# Fitting a minibinder to a bacterial tetraphosphatase

A phenylalanine on a helix of the target met four binder side chains in the starting model. The target was the symmetrical bis(5'-nucleosyl)-tetraphosphatase of *Halalkalibacterium halodurans*, and its partner was a 66-residue minibinder. All structures here were predicted, and every verdict on binding was computed from them rather than measured.

Target sequence: MNRGKALQLVKPHLTEHRYQHTIGVMETAIDLAKLYGADQQKAELAAIFHDYAKFRDKNEMRTLIREKLSQQDILFYGDELLHAPCGAYYVREEVGIEDEDVLQAIRFHTTGRPNMSLLEKIIFLADYIEPNRQFPGVEKVRTQAKTDLNGAIISSLVNTITFLLKKNQPIYPDTLATYNQLLLEQK

Starting binder: DEELDAARLEVFALYIFGDDGSPDDPSSPLARAIRRLRRVARRVASSSSSSSSSSRRLARRYLRIL

Here is the predicted structure of the unmutated complex.
């Protein structure tokens, strides 16, 4: 599937702002794939479709998770986490993408998981650092991303987990496990 | 400064966890949060007696990136 077709397929599911974010993630993921030696076509495809379910009906997504997906515990950790696993399902079923590397990069792009593939790490980080993100602290992570993929991911997780702790919000177990696994690998 | 940190965290949260907000749409929650962060940072950066020098430096850094 070429870029033009993939963008046509995803665009009806996104707002204009989310579409621009998607373009930013695509460009960033391709750059990271070049830098770290991942499959650039898979990085492009996963980035284009990563938010495919972003605006899908929340009750529909909850039902899908309960009835067809294995990751049911995610239902207890906030509605913002639903679109990644549901998006992987819809991209397979509605778009016809069956490449497991691509689908797993979509599935885990919000939470991460322990032992992420190189492609999963690239999509996870590209979502955080893409050029339309202009929150304080993002530029430090962008700078790290140029030379230290795992270090940049750890920094993004520190910021996200710190926010959740300050707001007394639960931390999805895979997210914490990702942080621990990457940090212990550095030792 | 607690207000500066709260304003920063709101912008962070809307980018990372928000459903959809354009910084270019002045009515969006994200645009409002960015304007609030800018206002608070200007106040802290210009404070002569109520903010530490480290808080003033941080506020000026935020103004440069916003």
């Amino acid at each position: 599937m070429n870029r033009g077709k993939a963008l046509q397929l995803v665009k009806p599911h996104l707002t204009e702002h989310r579409y621009q974010h998607t373009i930013g993630v695509m460009e960033t993921a391709i750059d990271l794939a070049k830098l770290y030696g991942a499959d650039q076509q898979k990085a492009e495809l996963a980035a284009i479709f990563h938010d495919y379910a972003k605006f899908r009906d929340k009750n529909e997504m909850r039902t899908l998770i309960r009835e067809k997906l294995s990751q049911q515990d995610i239902l207890f950790y906030g509605d913002e986490l639903l679109h990644a696993p549901c998006g992987a399902y819809y991209v397979r079923e509605e778009v016809g993408i069956e490449d497991e590397d691509v689908l797993q990069a979509i599935r885990f792009h919000t939470t991460g998981r322990p032992n992420m593939s190189l492609l999963e790490k690239i999509i996870f980080l590209a979502d955080y650092i893409e050029p339309n993100r202009q929150f304080p602290g993002v530029e430090k992570v962008r700078t790290q991303a140029k030379t230290d993929l795992n270090g940049a991911i750890i920094s993004s997780l520190v910021n996200t987990i710190t926010f959740l702790l300050k707001k007394n919000q639960p931390i999805y177990p895979d997210t914490l496990a990702t942080y621990n696994q990457l940090l212990l690998e550095q030792k | 400064d607690e207000e500066l940190d709260a304003a920063r965290l709101e912008v962070f949260a809307l980018y990372i966890f928000g459903d959809d907000g354009s910084p270019d749409d002045p009515s969006s929650p994200l645009a409002r949060a960015i304007r609030r962060l800018r206002r608070v940072a200007r106040r802290v950066a210009s404070s002569s007696s109520s903010s530490s020098s480290s808080s003033r430096r941080l506020a000026r850094r935020y103004l440069r990136i916003l």

Each variant was made from, and compared with, the best binder so far, called the reference.

## The first helix and its adjoining loop

The mutations p.Ile16Arg and p.Pro23Ala replaced an isoleucine lying against target Tyr128 and Phe135 and a proline grazing target His17. Against the reference, predicted binding was judged far worse. No reliable complex emerged, possibly because arginine brought a long, charged chain into an aromatic patch.

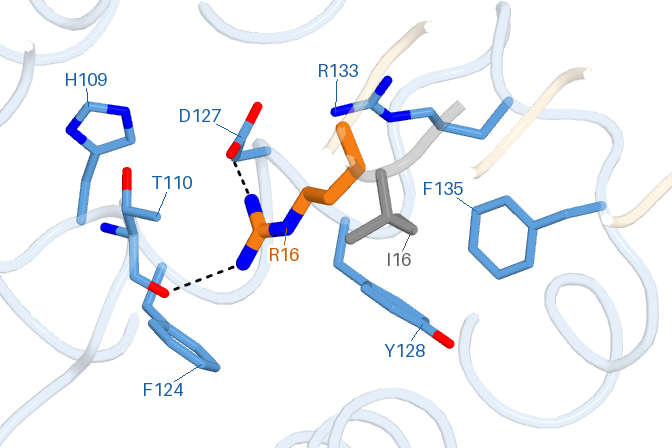
Mutation p.Ile16Arg near target Tyr128 and Phe135, with the old side chain gray, the new one orange and target residues blue. The close-ups each come from a single predicted structure, whose polar contacts are dashed; the discussion ignores those that don't recur across predictions.

Next came p.Arg8Tyr, p.Asp20Met and p.Ile34Val. Binder Arg8 touched target Pro136 near the like-charged Lys166, binder Asp20 hydrogen-bonded to target Thr15, and the isoleucine had no steady partner. The swaps left modelled binding much like the reference's. The tyrosine hydrogen-bonded to Pro136's backbone and the methionine met target His17, but losing the Thr15 bond and a salt bridge to Lys166 may have offset this.

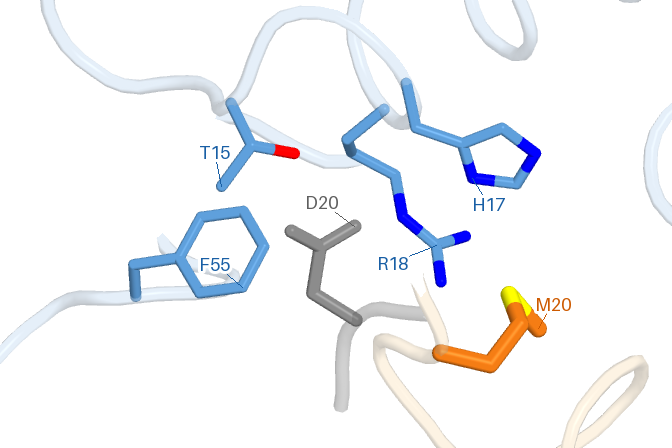
Mutation p.Asp20Met near target Thr15, His17 and Phe55.

Binder Phe17 rested on target Glu80 and Phe163. Mutation p.Phe17Tyr came with neighbouring p.Ile16Val and, outside the interface, p.Arg57Ala. This variant was expected to bind less avidly. The tyrosine added target Thr160, while the valine kept target Phe135 but lost Tyr128. The binder's loop also lost contacts with target His17, so several causes were plausible.

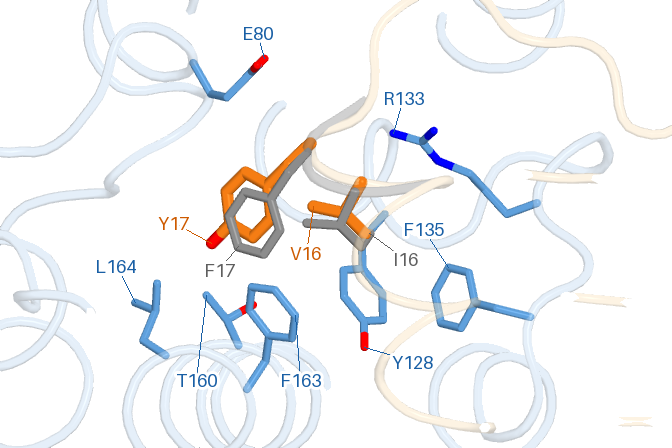
Mutations p.Phe17Tyr and p.Ile16Val near target Glu80, Phe135 and Phe163.

Another variant combined p.Phe17Trp with p.Asp19Ile and p.Ser22Gln. The aspartate had skimmed target Arg18, Lys54, Phe55 and Lys58, and the serine had touched target His17. Binding was probably far worse, by prediction. No dependable arrangement was found; tryptophan may have been too bulky.

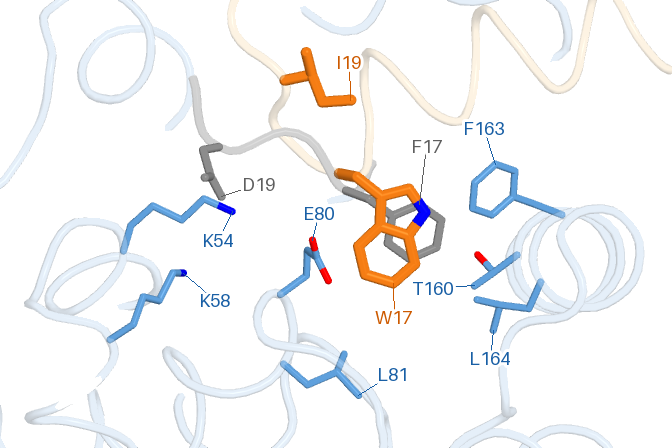
Mutations p.Phe17Trp and p.Asp19Ile near target Lys54, Lys58 and Phe163.

Mutations p.Ile16Tyr and p.Phe17Val altered the pair facing target Phe135 and Phe163, while p.Leu37Ile changed a contact with target Pro136. Computed binding was judged far poorer. The binder could not be placed with confidence, perhaps because moving the ring one position along spoiled the fit.

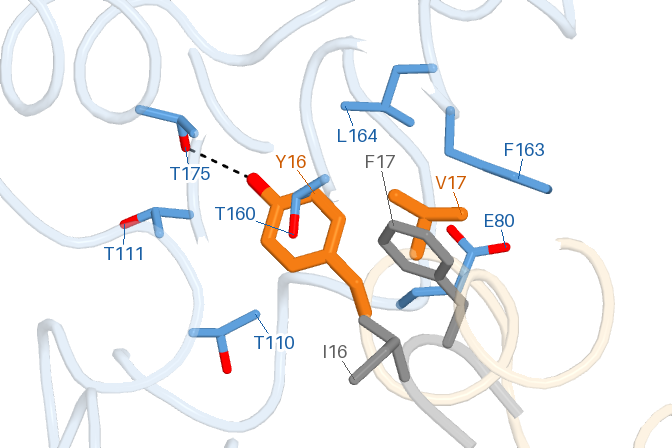
Mutations p.Ile16Tyr and p.Phe17Val near target Glu80, Thr110 and Phe163.

The pair p.Ala13Gly and p.Ile16Val trimmed an alanine touching target Phe163 and the isoleucine touching target Tyr128 and Phe135. With these swaps the binder ended up stronger in prediction and became the reference. The glycine only brushed Phe163, and the valine kept just Phe135. Reduced contact did not explain the gain, although smaller residues may have let the helix settle better.

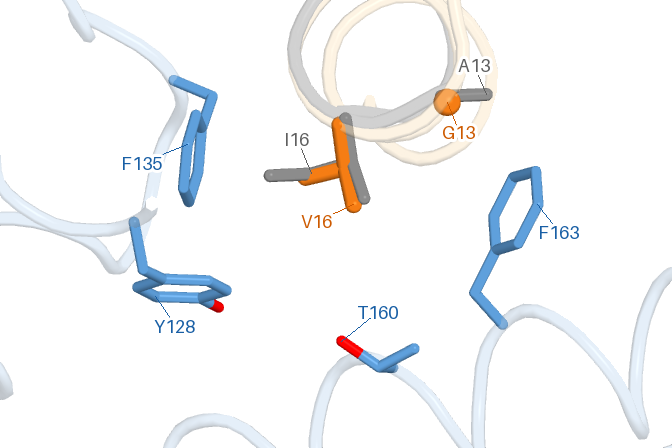
Mutations p.Ile16Val and p.Ala13Gly near target Tyr128, Phe135 and Phe163.

Mutations p.Gly13Ser, p.Tyr15Leu and p.Phe17Leu followed. Binder Tyr15 had lain along target Arg133, Gln134 and Phe135, while binder Phe17 now also reached target Thr160 and Leu164. The variant was expected to bind far less avidly. It gave no trustworthy complex, suggesting that leucines could not replace the broad rings, though the serine may have contributed.

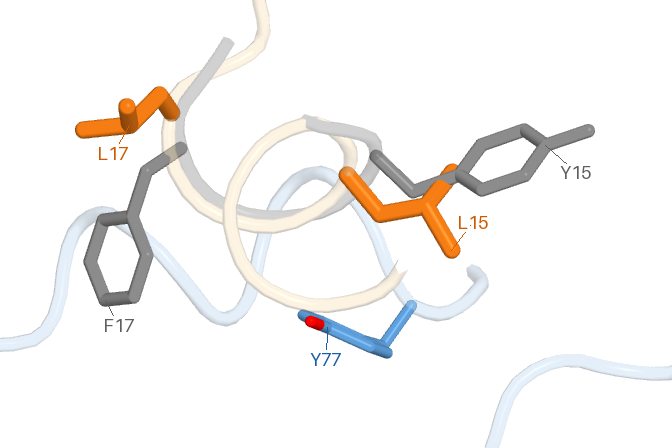
Mutations p.Tyr15Leu and p.Phe17Leu with target Tyr77, the old binder superimposed on the new pose.

## The rim of the interface

Mutation p.Asp5Tyr replaced the salt-bridge partner of target Lys166, while p.Gly21Ser and p.Leu66Ile changed residues grazing target His17 and Gln134, respectively. Modelled binding was probably worse. The tyrosine leaned on Lys166, and the other two contacts stayed faint. Losing the charge pair may have mattered, although a new one formed between binder Asp19 and target Lys58.

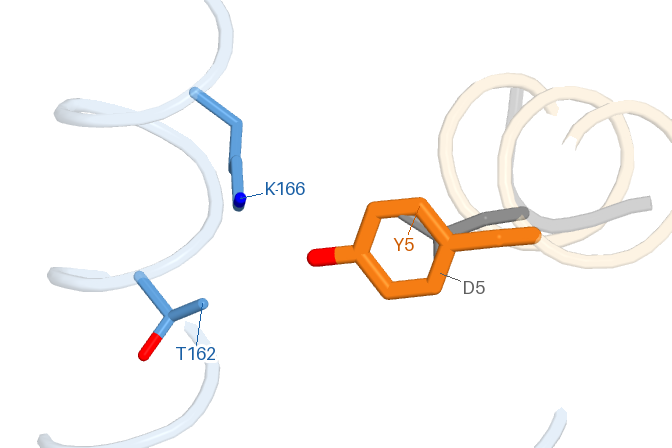
Mutation p.Asp5Tyr near target Thr162 and Lys166.

Mutation p.Asp5Glu lengthened that same acid, and p.Asp20Met replaced the residue touching target Thr15 and Phe55. Predicted binding was judged equivalent to the reference's. Glutamate preserved the salt bridge, while methionine moved to target His21, apparently an even exchange.

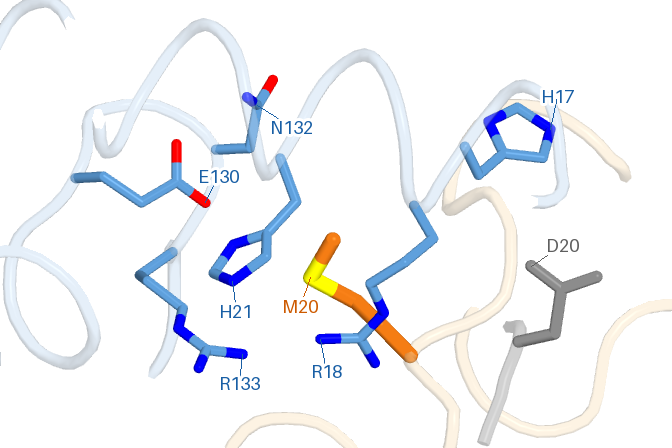
Mutation p.Asp20Met near target His17, His21 and Arg133, the old binder superimposed on the new pose.

The single mutation p.Ser22Asp changed a loop residue resting on target His17. The swap gave a slightly stronger predicted binder, which became the reference. Aspartate kept that contact, and binder Ile65 gained one with target Pro136. A carboxylate might suit the histidine and nearby basic residues, though no new salt bridge appeared.

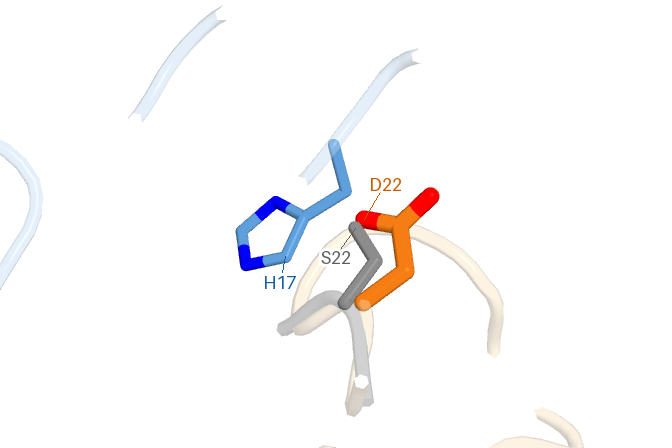
Mutation p.Ser22Asp beside target His17.

Mutation p.Asp19Met replaced the aspartate skimming target Phe55 and its basic neighbours. This variant was expected to bind about as well as the reference. Methionine settled against target Phe55 and Lys58, but binder Ile65 lost its hold on target Pro136. The added packing may only have balanced that loss and the missing charge.

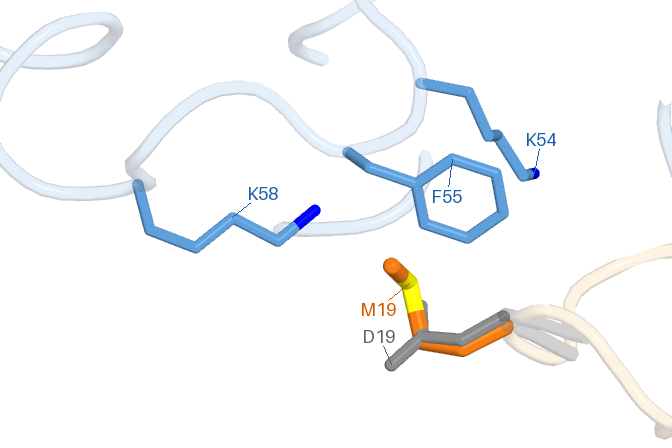
Mutation p.Asp19Met near target Lys54, Phe55 and Lys58.

Mutations p.Arg8Tyr and p.Asp20Met returned with p.Ile65Val. On the target, the arginine had touched Pro136, the aspartate Thr15, His17 and Phe55, and the isoleucine Pro136 and Glu139. By prediction this variant probably bound better, and it became the reference. Tyrosine hydrogen-bonded to Pro136's backbone and removed a positive charge near target Lys166. Methionine reached target His21, Asn132 and Arg133, and valine retained Pro136. Since the first two mutations had brought no gain alongside p.Ile34Val, any benefit from them seemed to depend on the surrounding sequence.

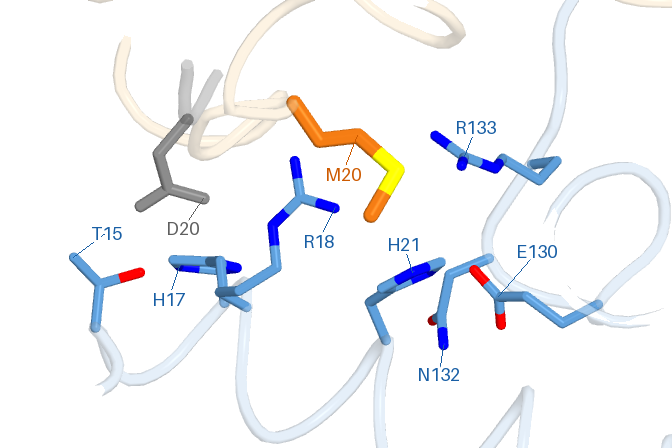
Mutation p.Asp20Met near target His21, Asn132 and Arg133.

## Around target Pro136 and Phe163

Mutations p.Leu9Trp, p.Asp19Val and p.Val65Ser changed a leucine on target Phe163 and Lys166, an aspartate on target Phe55 and a valine on target Pro136. Computed binding was judged about equal. Tryptophan added target Asn159 and Thr162, and the other two positions kept their partners. Binder Met20, however, lost target Asn132 and Arg133, perhaps cancelling the gain.

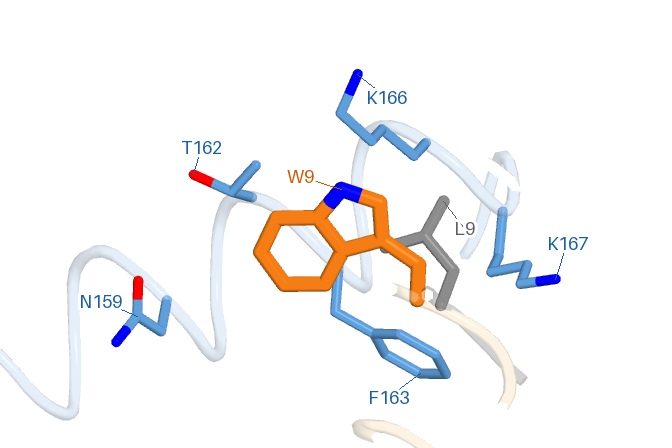
Mutation p.Leu9Trp near target Asn159, Thr162, Phe163 and Lys166.

The reversions p.Tyr8Arg, p.Asp22Ser and p.Val65Ile replaced two residues touching target Pro136 and an aspartate now hydrogen-bonded to target His17. They left a weaker binder in prediction. The tyrosine's and aspartate's hydrogen bonds vanished, arginine again approached target Lys166, and isoleucine made only glancing contact. Binder Met20 lost target His21 and Asn132, suggesting that its placement relied on other positions.

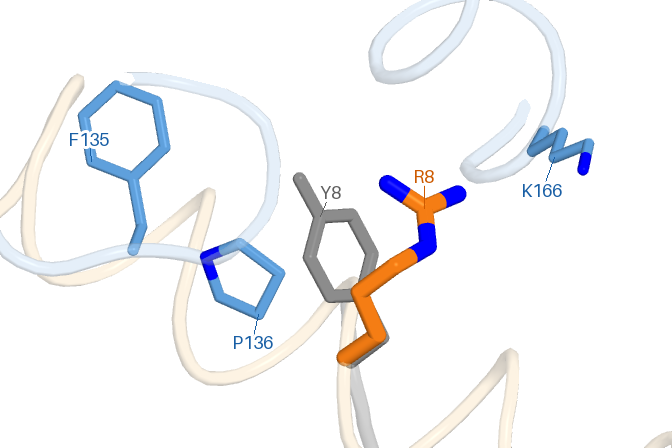
Mutation p.Tyr8Arg near target Phe135, Pro136 and Lys166.

Mutations p.Leu9Val, p.Tyr15Gln and p.Phe17Glu altered two partners of target Phe163 and the tyrosine lying along target Arg133 to Phe135. The variant was expected to bind far less avidly. No convincing complex formed, plausibly because two rings were lost and an acid was introduced near target Glu80.

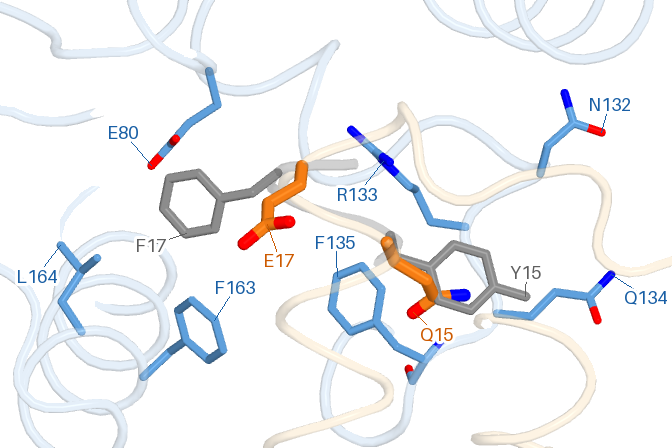
Mutations p.Tyr15Gln and p.Phe17Glu near target Glu80, Arg133 and Phe163.

## The whole interface

The best design carried p.Arg8Tyr, p.Ala13Gly, p.Ile16Val, p.Asp20Met, p.Ser22Asp and p.Ile65Val. It was predicted to bind far better than the starting binder, with moderate confidence in the modelled interface.

Final binder: DEELDAAYLEVFGLYVFGDMGDPDDPSSPLARAIRRLRRVARRVASSSSSSSSSSRRLARRYLRVL

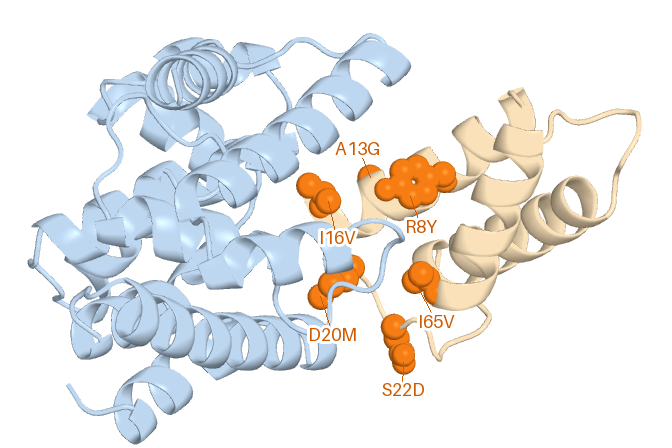
The final complex, with the target pale blue, the binder pale orange and side chains that differ from the start as orange spheres.

The predictions favored a first helix presenting hydrophobic Leu9 and aromatic Phe12, Tyr15 and Phe17 to the target surface around Phe135 and Phe163. Binder Phe12 was never varied, and every variant replacing Phe17 fared worse, though always with other mutations present. Among these rings, small residues at binder positions 13 and 16 were favored as a pair.

At the rim, the preferred combination was tyrosine at 8 and valine at 65 against target Pro136, methionine at 20 toward target His21 and Arg133, and aspartate at 22 beside target His17. Binder position 19 tolerated methionine or valine. The predictions argued against bulky or charged residues at 16, against giving up the rings at 15 and 17, and against assuming that added contacts alone would improve a design.